# Fitting a minibinder to a strand edge and its neighboring helix

The edge of a beta sheet offers backbone groups that need well-aligned hydrogen-bond partners. When a helix beside it exposes both greasy and charged side chains, a binder must satisfy several kinds of chemistry at once. That is the problem posed by this site on a putative pterin-4-alpha-carbinolamine dehydratase from Actinomycetes.

The target sequence: MADPKQTLTPEQIADAGLTGWHQEDETLTARFDTGDFATGLAFVNRVGLSAEAANHHPEILLTYPEVTVTLSSHDVGGVTSRDLALAGTVSAHAEELGVTIAAD

The starting minibinder, 87 residues long: MTLYVRRDRRGNLEILVVEDNEDEEDGSVEGFVYKNKGDDYWTAVIRRDWGSSPFVIRVQTASEKEALDFIINFFSDLDPSAEVIEQ

The predicted pose of the binder on its target:
């Protein structure tokens, strides 16, 4: 359960209840509508700083007005509890900035 | 931390990150600014290797300056003592 290097099954990932996040193969991906460019930059900056603090690495793409965050644990080739934890933090940053996570 | 802003052979900006315990020759290029032909935007890239899991941020901006400023601001927020040196 708390093993950061254990890959999670699709059922385990779905059970985490991460609204707006979708598993695609070995990744966990969400899209965010930031509304304006300045908010998008602030959001990306916060996500990047949290990833550095967690020592866990997303791919972040800002193509205004959308930010795409993709998480994966490349060391084990799948989604782990590290990805779930960072996904939760990313969603919290979105809420703090009024950034809408895409339903799809 | 010291950020060296310089241009590569093609004229694109790159940002060399040198930690306080490194010489400049041991630093790592972790920022890139470029504009592809045909695009109407500039791209800022921050890329840091962390073992097997690369850290990548890509931001599209209206100008080279905005792209560069984004990269500098990110590293300055990461390390507020960072110095920027243009080469």
């Amino acid at each position: 359960m708390a093993d950061p290097k254990q890959t999670l099954t699709p059922e385990q990932i779905a059970d985490a209840g991460l609204t707006g996040w979708h598993q695609e193969d070995e990744t966990l991906t969400a899209r965010f509508d930031t509304g304006d460019f300045a908010t998008g930059l602030a959001f990306v900056n916060r996500v990047g700083l949290s990833a550095e603090a967690a020592n866990h690495h997303p791919e972040i793409l800002l193509t205004y007005p959308e930010v795409t965050v993709t998480l994966s644990s490349h060391d084990v080739g799948g989604v782990t509890s590290r990805d779930l934890a960072l996904a939760g933090t990313v969603s919290a940053h979105a809420e703090e900035l009024g950034v809408t996570i895409a339903a799809d | 931390m010291t950020l060296y802003v310089r241009r590569d052979r093609r004229g694109n900006l790159e940002i060399l990150v040198v930690e306080d315990n490194e010489d400049e020759e041991d630093g790592s290029v972790e920022g890139f600014v470029y504009k592809n032909k045909g695009d109407d935007y500039w791209t800022a890239v921050i890329r840091r290797d962390w073992g097997s899991s690369p850290f990548v941020i890509r931001v599209q901006t209206a100008s080279e300056k905005e792209a560069l400023d984004f990269i500098i601001n990110f590293f300055s927020d990461l390390d507020p003592s960072a110095e920027v040196i243009e080469q």

The binder's fifth strand pairs with the target's backbone at Ile60 and Leu62. Its helix lies against the target's helical face from Leu41 to Glu52, and a loop reaches target His57.

All structures and binding outcomes here are computed predictions, not measurements. Each round makes one or more replacements in the parent, meaning the best design so far, and is compared with it.

## Round 1: p.Phe70Leu

Bearing p.Phe70Leu, the binder is predicted to bind less strongly. The parent's Phe70, on the binder helix, rests against target Leu41 and Val44, whereas the variant cannot be placed reliably. Leucine is also hydrophobic, so greasiness alone seems insufficient here.

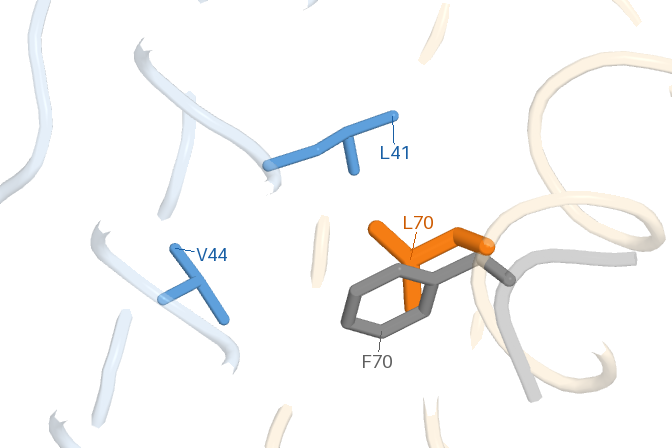
Binder replacement p.Phe70Leu, with the old side chain in gray, the new one in orange, and target Leu41 and Val44 in blue. These views use one predicted model apiece and draw its polar contacts as dashes; the text follows the consensus of the predictions, so the two can differ.

## Round 2: p.Arg48Asp, p.Arg58Lys and p.Asn73Ile

What is modeled here is p.Arg48Asp with p.Arg58Lys and p.Asn73Ile, and the set appears to impair binding. In the parent, Arg48 on the fourth strand forms a salt bridge with target Glu52, Arg58 pairs with the target strand, and Asn73 on the helix grazes target Asn45. The variant has no dependable pose. Aspartate might repel that glutamate, but no replacement is tested separately.

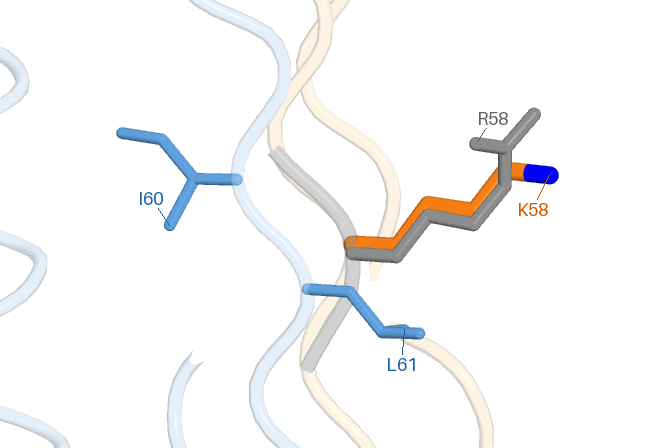
Replacement p.Arg58Lys beside target Ile60 and Leu61.

## Round 3: p.Pro54Thr

The p.Pro54Thr variant is assessed next, and its predicted binding is weaker than the parent's. Binder Pro54 sits in a loop and only brushes target His57, Pro58 and His74. With the variant's placement uncertain, contacts explain little. Proline's rigid ring may help shape the approach to the pairing strand.

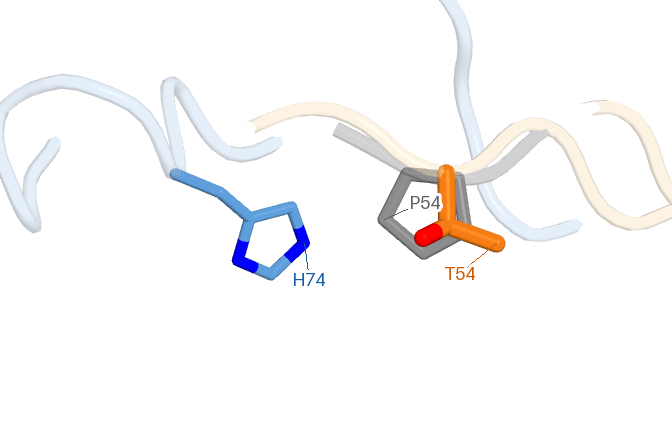
Replacement p.Pro54Thr near target His74.

## Round 4: p.Ile57Ala

As far as predicted binding goes, p.Ile57Ala is detrimental. From the pairing strand, binder Ile57 touches both Val44 on the target helix and Ile60 on the target strand. No convincing complex emerges with alanine, whose methyl group is probably too small to fill that space.

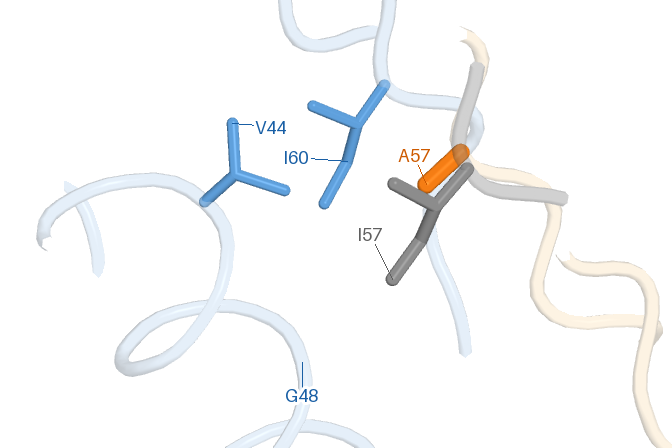
Replacement p.Ile57Ala with target Val44, Gly48 and Ile60.

## Round 5: p.Phe55Lys

By prediction, p.Phe55Lys likely makes a looser binder than the parent. At the start of the pairing strand, binder Phe55 nestles among target Gly48, Glu52, His57 and Pro58. The lysine variant finds no reliable fit. Despite the nearby glutamate, partly burying a charge may cost more than it returns.

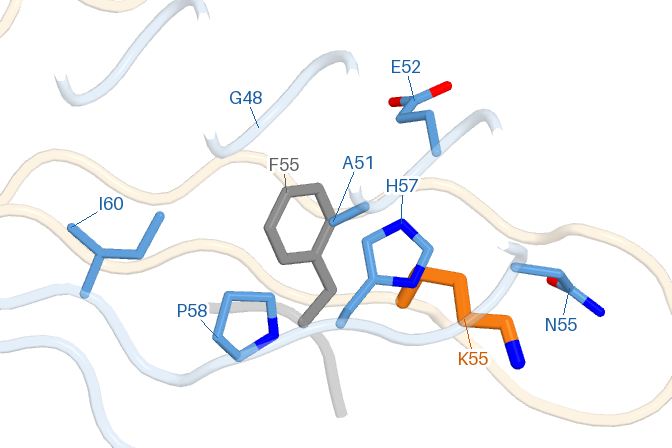
Replacement p.Phe55Lys among target residues including Gly48, Glu52, His57 and Pro58.

## Round 6: p.Phe74Ile

With p.Phe74Ile, the binder is expected to hold the target less strongly. Phe74 on the binder helix covers target Gly48, where the absence of a side chain leaves room for a ring. The variant's pose is unresolved, but the shorter isoleucine plausibly cannot reach as far.

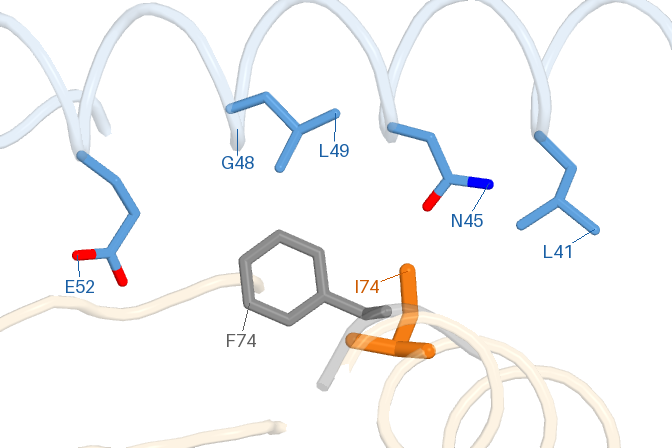
Replacement p.Phe74Ile facing target Asn45, Gly48, Leu49 and their neighbors.

## Round 7: p.Trp50Tyr

The modeled change is p.Trp50Tyr, and it appears to enhance binding. In the binder loop, tryptophan leans on target Glu52, Asn55 and His57. Tyrosine keeps the histidine contact and hydrogen-bonds to the glutamate. A smaller ring tipped with a hydroxyl seems to suit this polar patch, and the variant becomes the parent.

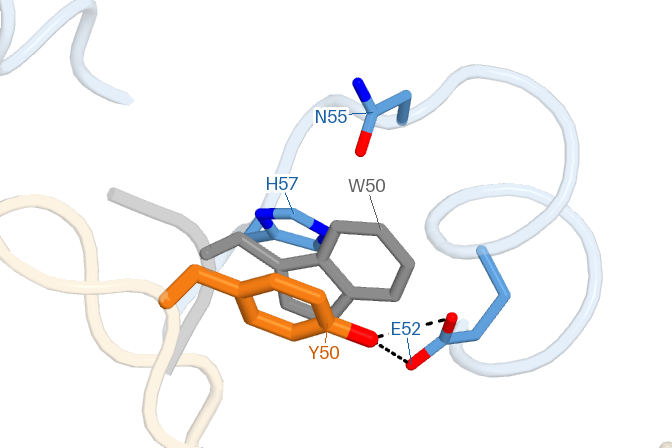
Replacement p.Trp50Tyr with target Glu52, Asn55 and His57.

## Round 8: p.Tyr50Phe, p.Ile57Lys and p.Arg58Gln

Here the variant combines p.Tyr50Phe, p.Ile57Lys and p.Arg58Gln, and its computed binding is far weaker than the parent's. It has no trustworthy pose, so the parent's contacts must guide interpretation. Phenylalanine lacks the hydroxyl that can bond to target Glu52, and lysine brings charge to a hydrophobic contact with target Ile60. Glutamine could preserve the backbone pairing but alter the packing against target Leu61. Any of these could contribute.

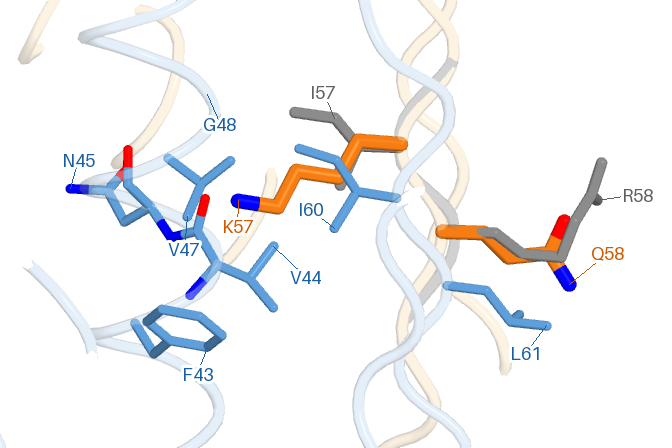
Replacements p.Arg58Gln and p.Ile57Lys, laid onto the parent's pose, near target Val44, Ile60 and Leu61.

## Round 9: p.Val56Ile

For predicted binding, p.Val56Ile is about neutral. Either residue at this binder strand position hydrogen-bonds to target Ile60 through its backbone, an interaction that an extra carbon need not affect. The parent keeps valine.

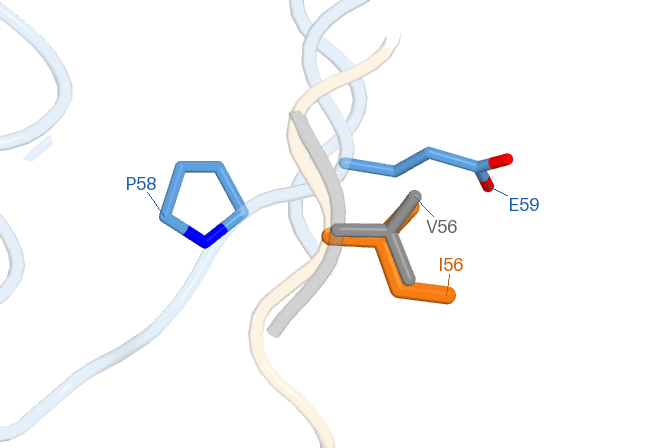
Replacement p.Val56Ile beside target Pro58 and Glu59.

## Round 10: p.Ser53Gly, p.Val56Ile and p.Asp77Leu

Together, p.Ser53Gly, p.Val56Ile and p.Asp77Leu are predicted to make a tighter binder. In the binder loop, Gly53 only skims target His74, which serine had rested against. Binder Ile56 keeps its backbone bond to target Ile60, and now also bonds to the backbone of target Pro58 and touches Glu59. On the binder helix, Leu77 trades aspartate's hydrogen bond to target Asn45 for packing and still meets target Leu49, although binder Phe74 loses contact with that leucine.

A nonpolar neighbor may suit target Leu49 better than a carboxylate does, and glycine may relax the loop. Since p.Val56Ile alone changes little, the gain presumably needs at least one of its companions. All three carry forward.

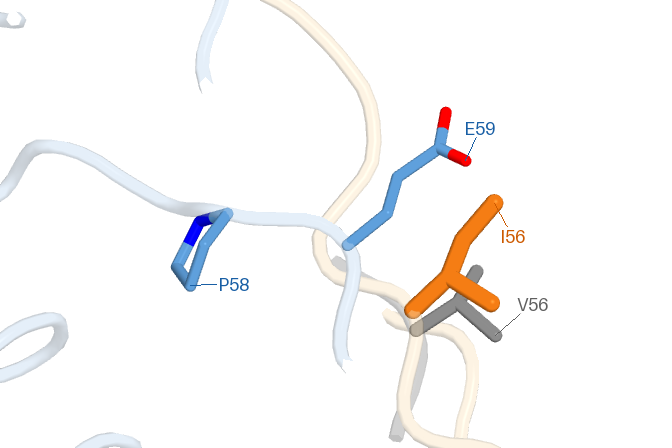
Replacement p.Val56Ile in the combined variant, with target Pro58 and Glu59.

## Round 11: p.Phe70Glu

Carrying p.Phe70Glu, the binder is computed to bind less strongly. This helix position still reaches target Leu41 but loses Val44. A carboxylate is probably a poor match for a hydrophobic patch that offers little in exchange for its surrounding water.

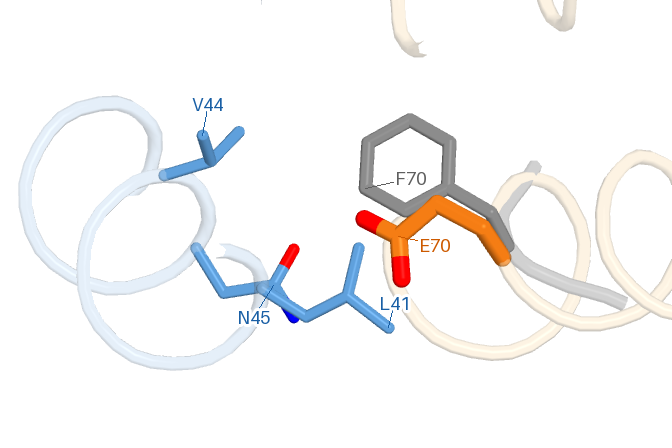
Replacement p.Phe70Glu opposite target Leu41, Val44 and Asn45.

## Round 12: p.Val59Ala

This time p.Val59Ala is modeled, and it appears to weaken binding. Val59, on the binder's pairing strand, touches target Phe37 and Leu62. Alanine reaches only the leucine, probably leaving a gap beside the aromatic ring.

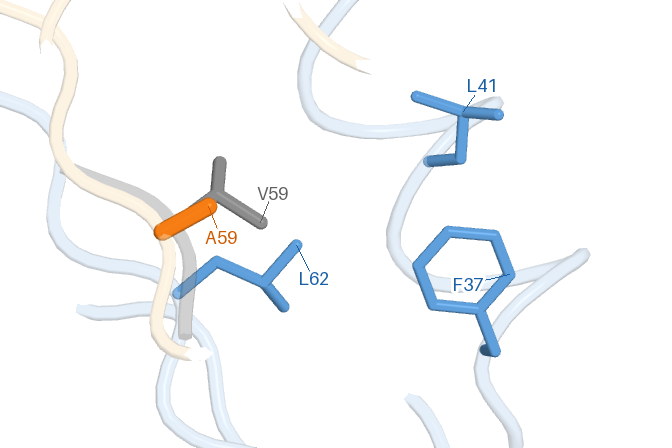
Replacement p.Val59Ala with target Phe37, Leu41 and Leu62.

## Round 13: p.Ser52Pro

Under assessment is p.Ser52Pro, whose predicted binding is weaker than the parent's. Ser52 in the binder loop makes a backbone hydrogen bond with target His74 and touches Asp75. Proline retains only the latter contact. Its lack of an amide hydrogen, or its restricted geometry, could explain the missing bond.

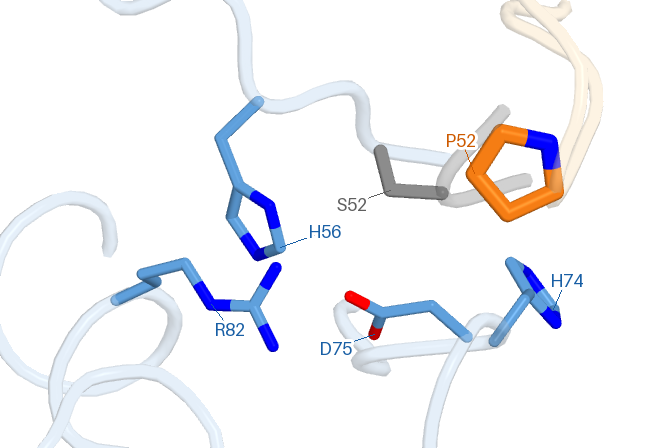
Replacement p.Ser52Pro with target His56, His74, Asp75 and Arg82.

## Round 14: p.Phe70Ile

As far as computed binding goes, p.Phe70Ile is beneficial. On the binder helix, isoleucine keeps target Leu41 and exchanges Val44 for Phe37. Given the leucine and glutamate results, the position seems to favor a particular nonpolar shape, though leucine was tried in an earlier parent. Ile70 is retained.

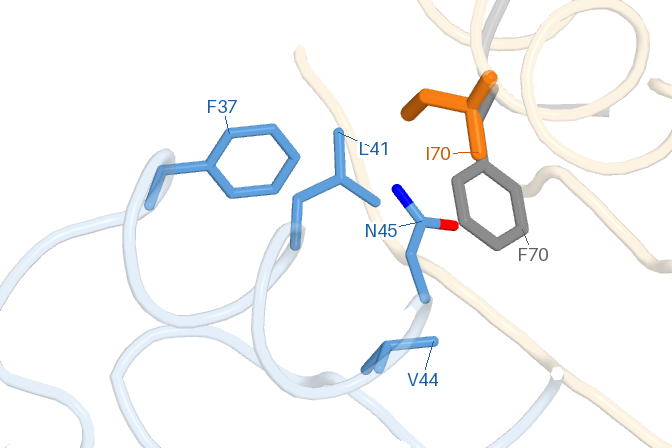
Replacement p.Phe70Ile with target Phe37, Leu41, Val44 and Asn45.

## Round 15: p.Phe55Leu

Relative to the parent, p.Phe55Leu is expected to make a tighter binder. At the head of the pairing strand, leucine gives up target Gly48 but keeps Glu52, His57 and Pro58. Elsewhere, binder Tyr50 settles against target Glu52 and binder Phe74 regains target Leu49, while binder Pro54 slips from target His74. A smaller side chain that remains uncharged may let its neighbors seat better. Leu55 joins the parent.

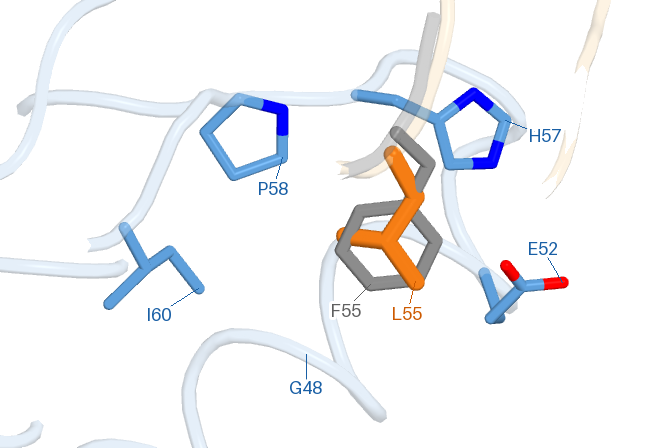
Replacement p.Phe55Leu with target Gly48, Glu52, His57, Pro58 and Ile60.

## Round 16: p.Leu55Ala

Bearing p.Leu55Ala, the binder is predicted to bind far less strongly. Alanine keeps target His57 but loses Glu52 and Pro58. Binder Ser52 also parts from target Asp75, and binder Phe74 from target Leu49. This much trimming probably leaves the pocket underfilled.

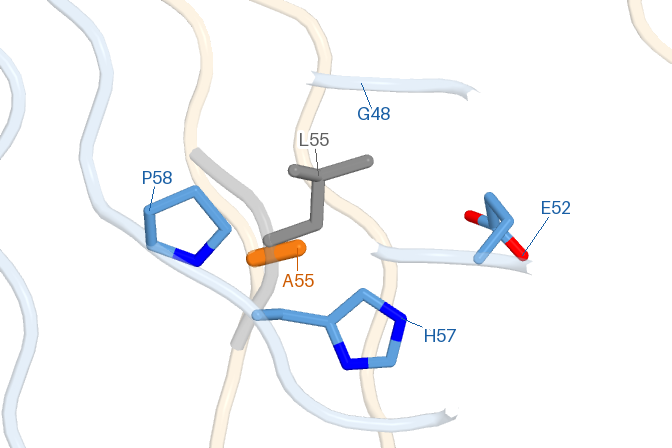
Replacement p.Leu55Ala with target Gly48, Glu52, His57 and Pro58.

## Round 17: p.Arg58Met, p.Val59Leu and p.Leu78Met

Modeled together, p.Arg58Met, p.Val59Leu and p.Leu78Met appear to impair binding severely. On the binder strand, Met58 preserves the backbone pairing, while Leu59 keeps target Leu62 but loses Phe37. On the binder helix, Met78 meets target Leu49 and Glu52, as leucine does. Binder Ser52, Leu55 and Phe74 lose their respective contacts with target Asp75, Glu52 and Leu49. These scattered losses suggest a shifted fit, but no single replacement can be blamed.

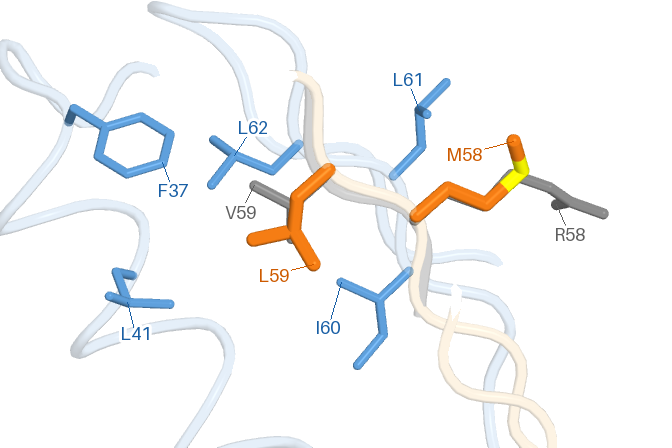
Replacements p.Arg58Met and p.Val59Leu with target Phe37, Leu41, Ile60, Leu61 and Leu62.

## Round 18: p.Asn73Leu

It is p.Asn73Leu that is assessed here, and its computed binding is far weaker than the parent's. From the binder helix, asparagine only grazes target Asn45, and leucine only grazes Asn45 and Leu41. Binder Ser52 again loses target Asp75, and binder Phe74 loses target Leu49. The local contacts do not explain so large an effect.

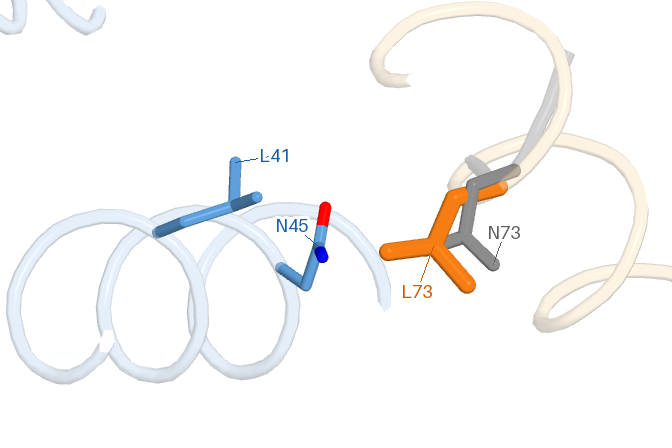
Replacement p.Asn73Leu near target Leu41 and Asn45.

## Round 19: p.Thr61Val

In terms of predicted binding, p.Thr61Val is roughly neutral. At the end of the binder's pairing strand, threonine lightly brushes target Phe37, whereas valine rests against it. The added contact brings no evident gain, so the parent keeps threonine.

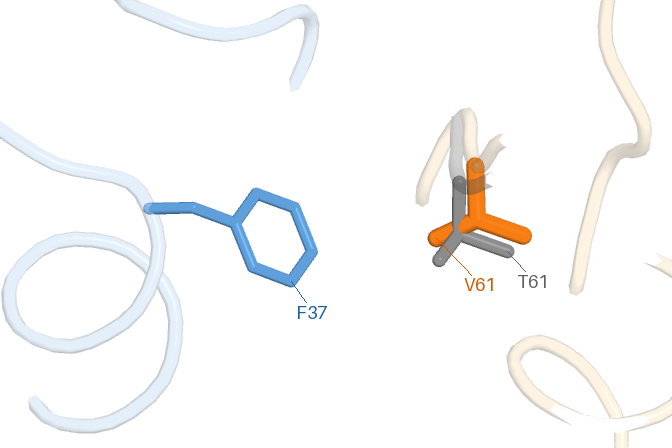
Replacement p.Thr61Val beside target Phe37.

## What this target wants from a binder

The best design overall comes from round 15 and is predicted to bind far more strongly than the start. It carries p.Trp50Tyr, p.Ser53Gly, p.Phe55Leu, p.Val56Ile, p.Phe70Ile and p.Asp77Leu.

Its sequence: MTLYVRRDRRGNLEILVVEDNEDEEDGSVEGFVYKNKGDDYWTAVIRRDYGSGPLIIRVQTASEKEALDIIINFFSLLDPSAEVIEQ

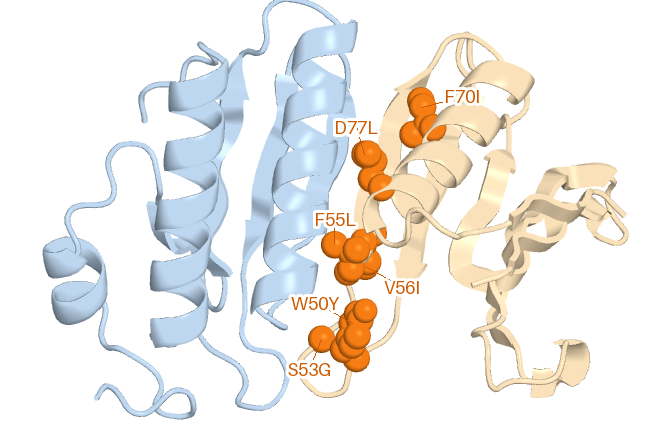
The whole final complex, with the target in pale blue, the binder in pale orange, and side chains that differ from the start as orange spheres.

The predictions favor a binder strand whose positions 56, 58 and 60 pair with the target's backbone, with well-sized nonpolar side chains alongside. Binder Leu55 fits against target His57 and Pro58, binder Ile57 against target Val44 and Ile60, and binder Val59 against target Phe37 and Leu62.

On the binder helix, they favor isoleucine at 70 against target Phe37 and Leu41, a ring at 74 over target Gly48, and asparagine at 73. Leucines at 77 and 78 cover target Leu49, though neither is tested alone. Polar partners gather at target Glu52, which takes a salt bridge from binder Arg48 and a hydrogen bond from binder Tyr50. The binder loop does best keeping Pro54, along with Ser52 and its backbone bond to target His74.

The predictions argue against charge at binder positions 55 and 70, and probably 57. They also disfavor alanine at 55, 57 or 59, proline at 52, leucine at 70 or 73, and isoleucine at 74. Hydrophobic side chains appear to help only where their size and shape match the target's surface.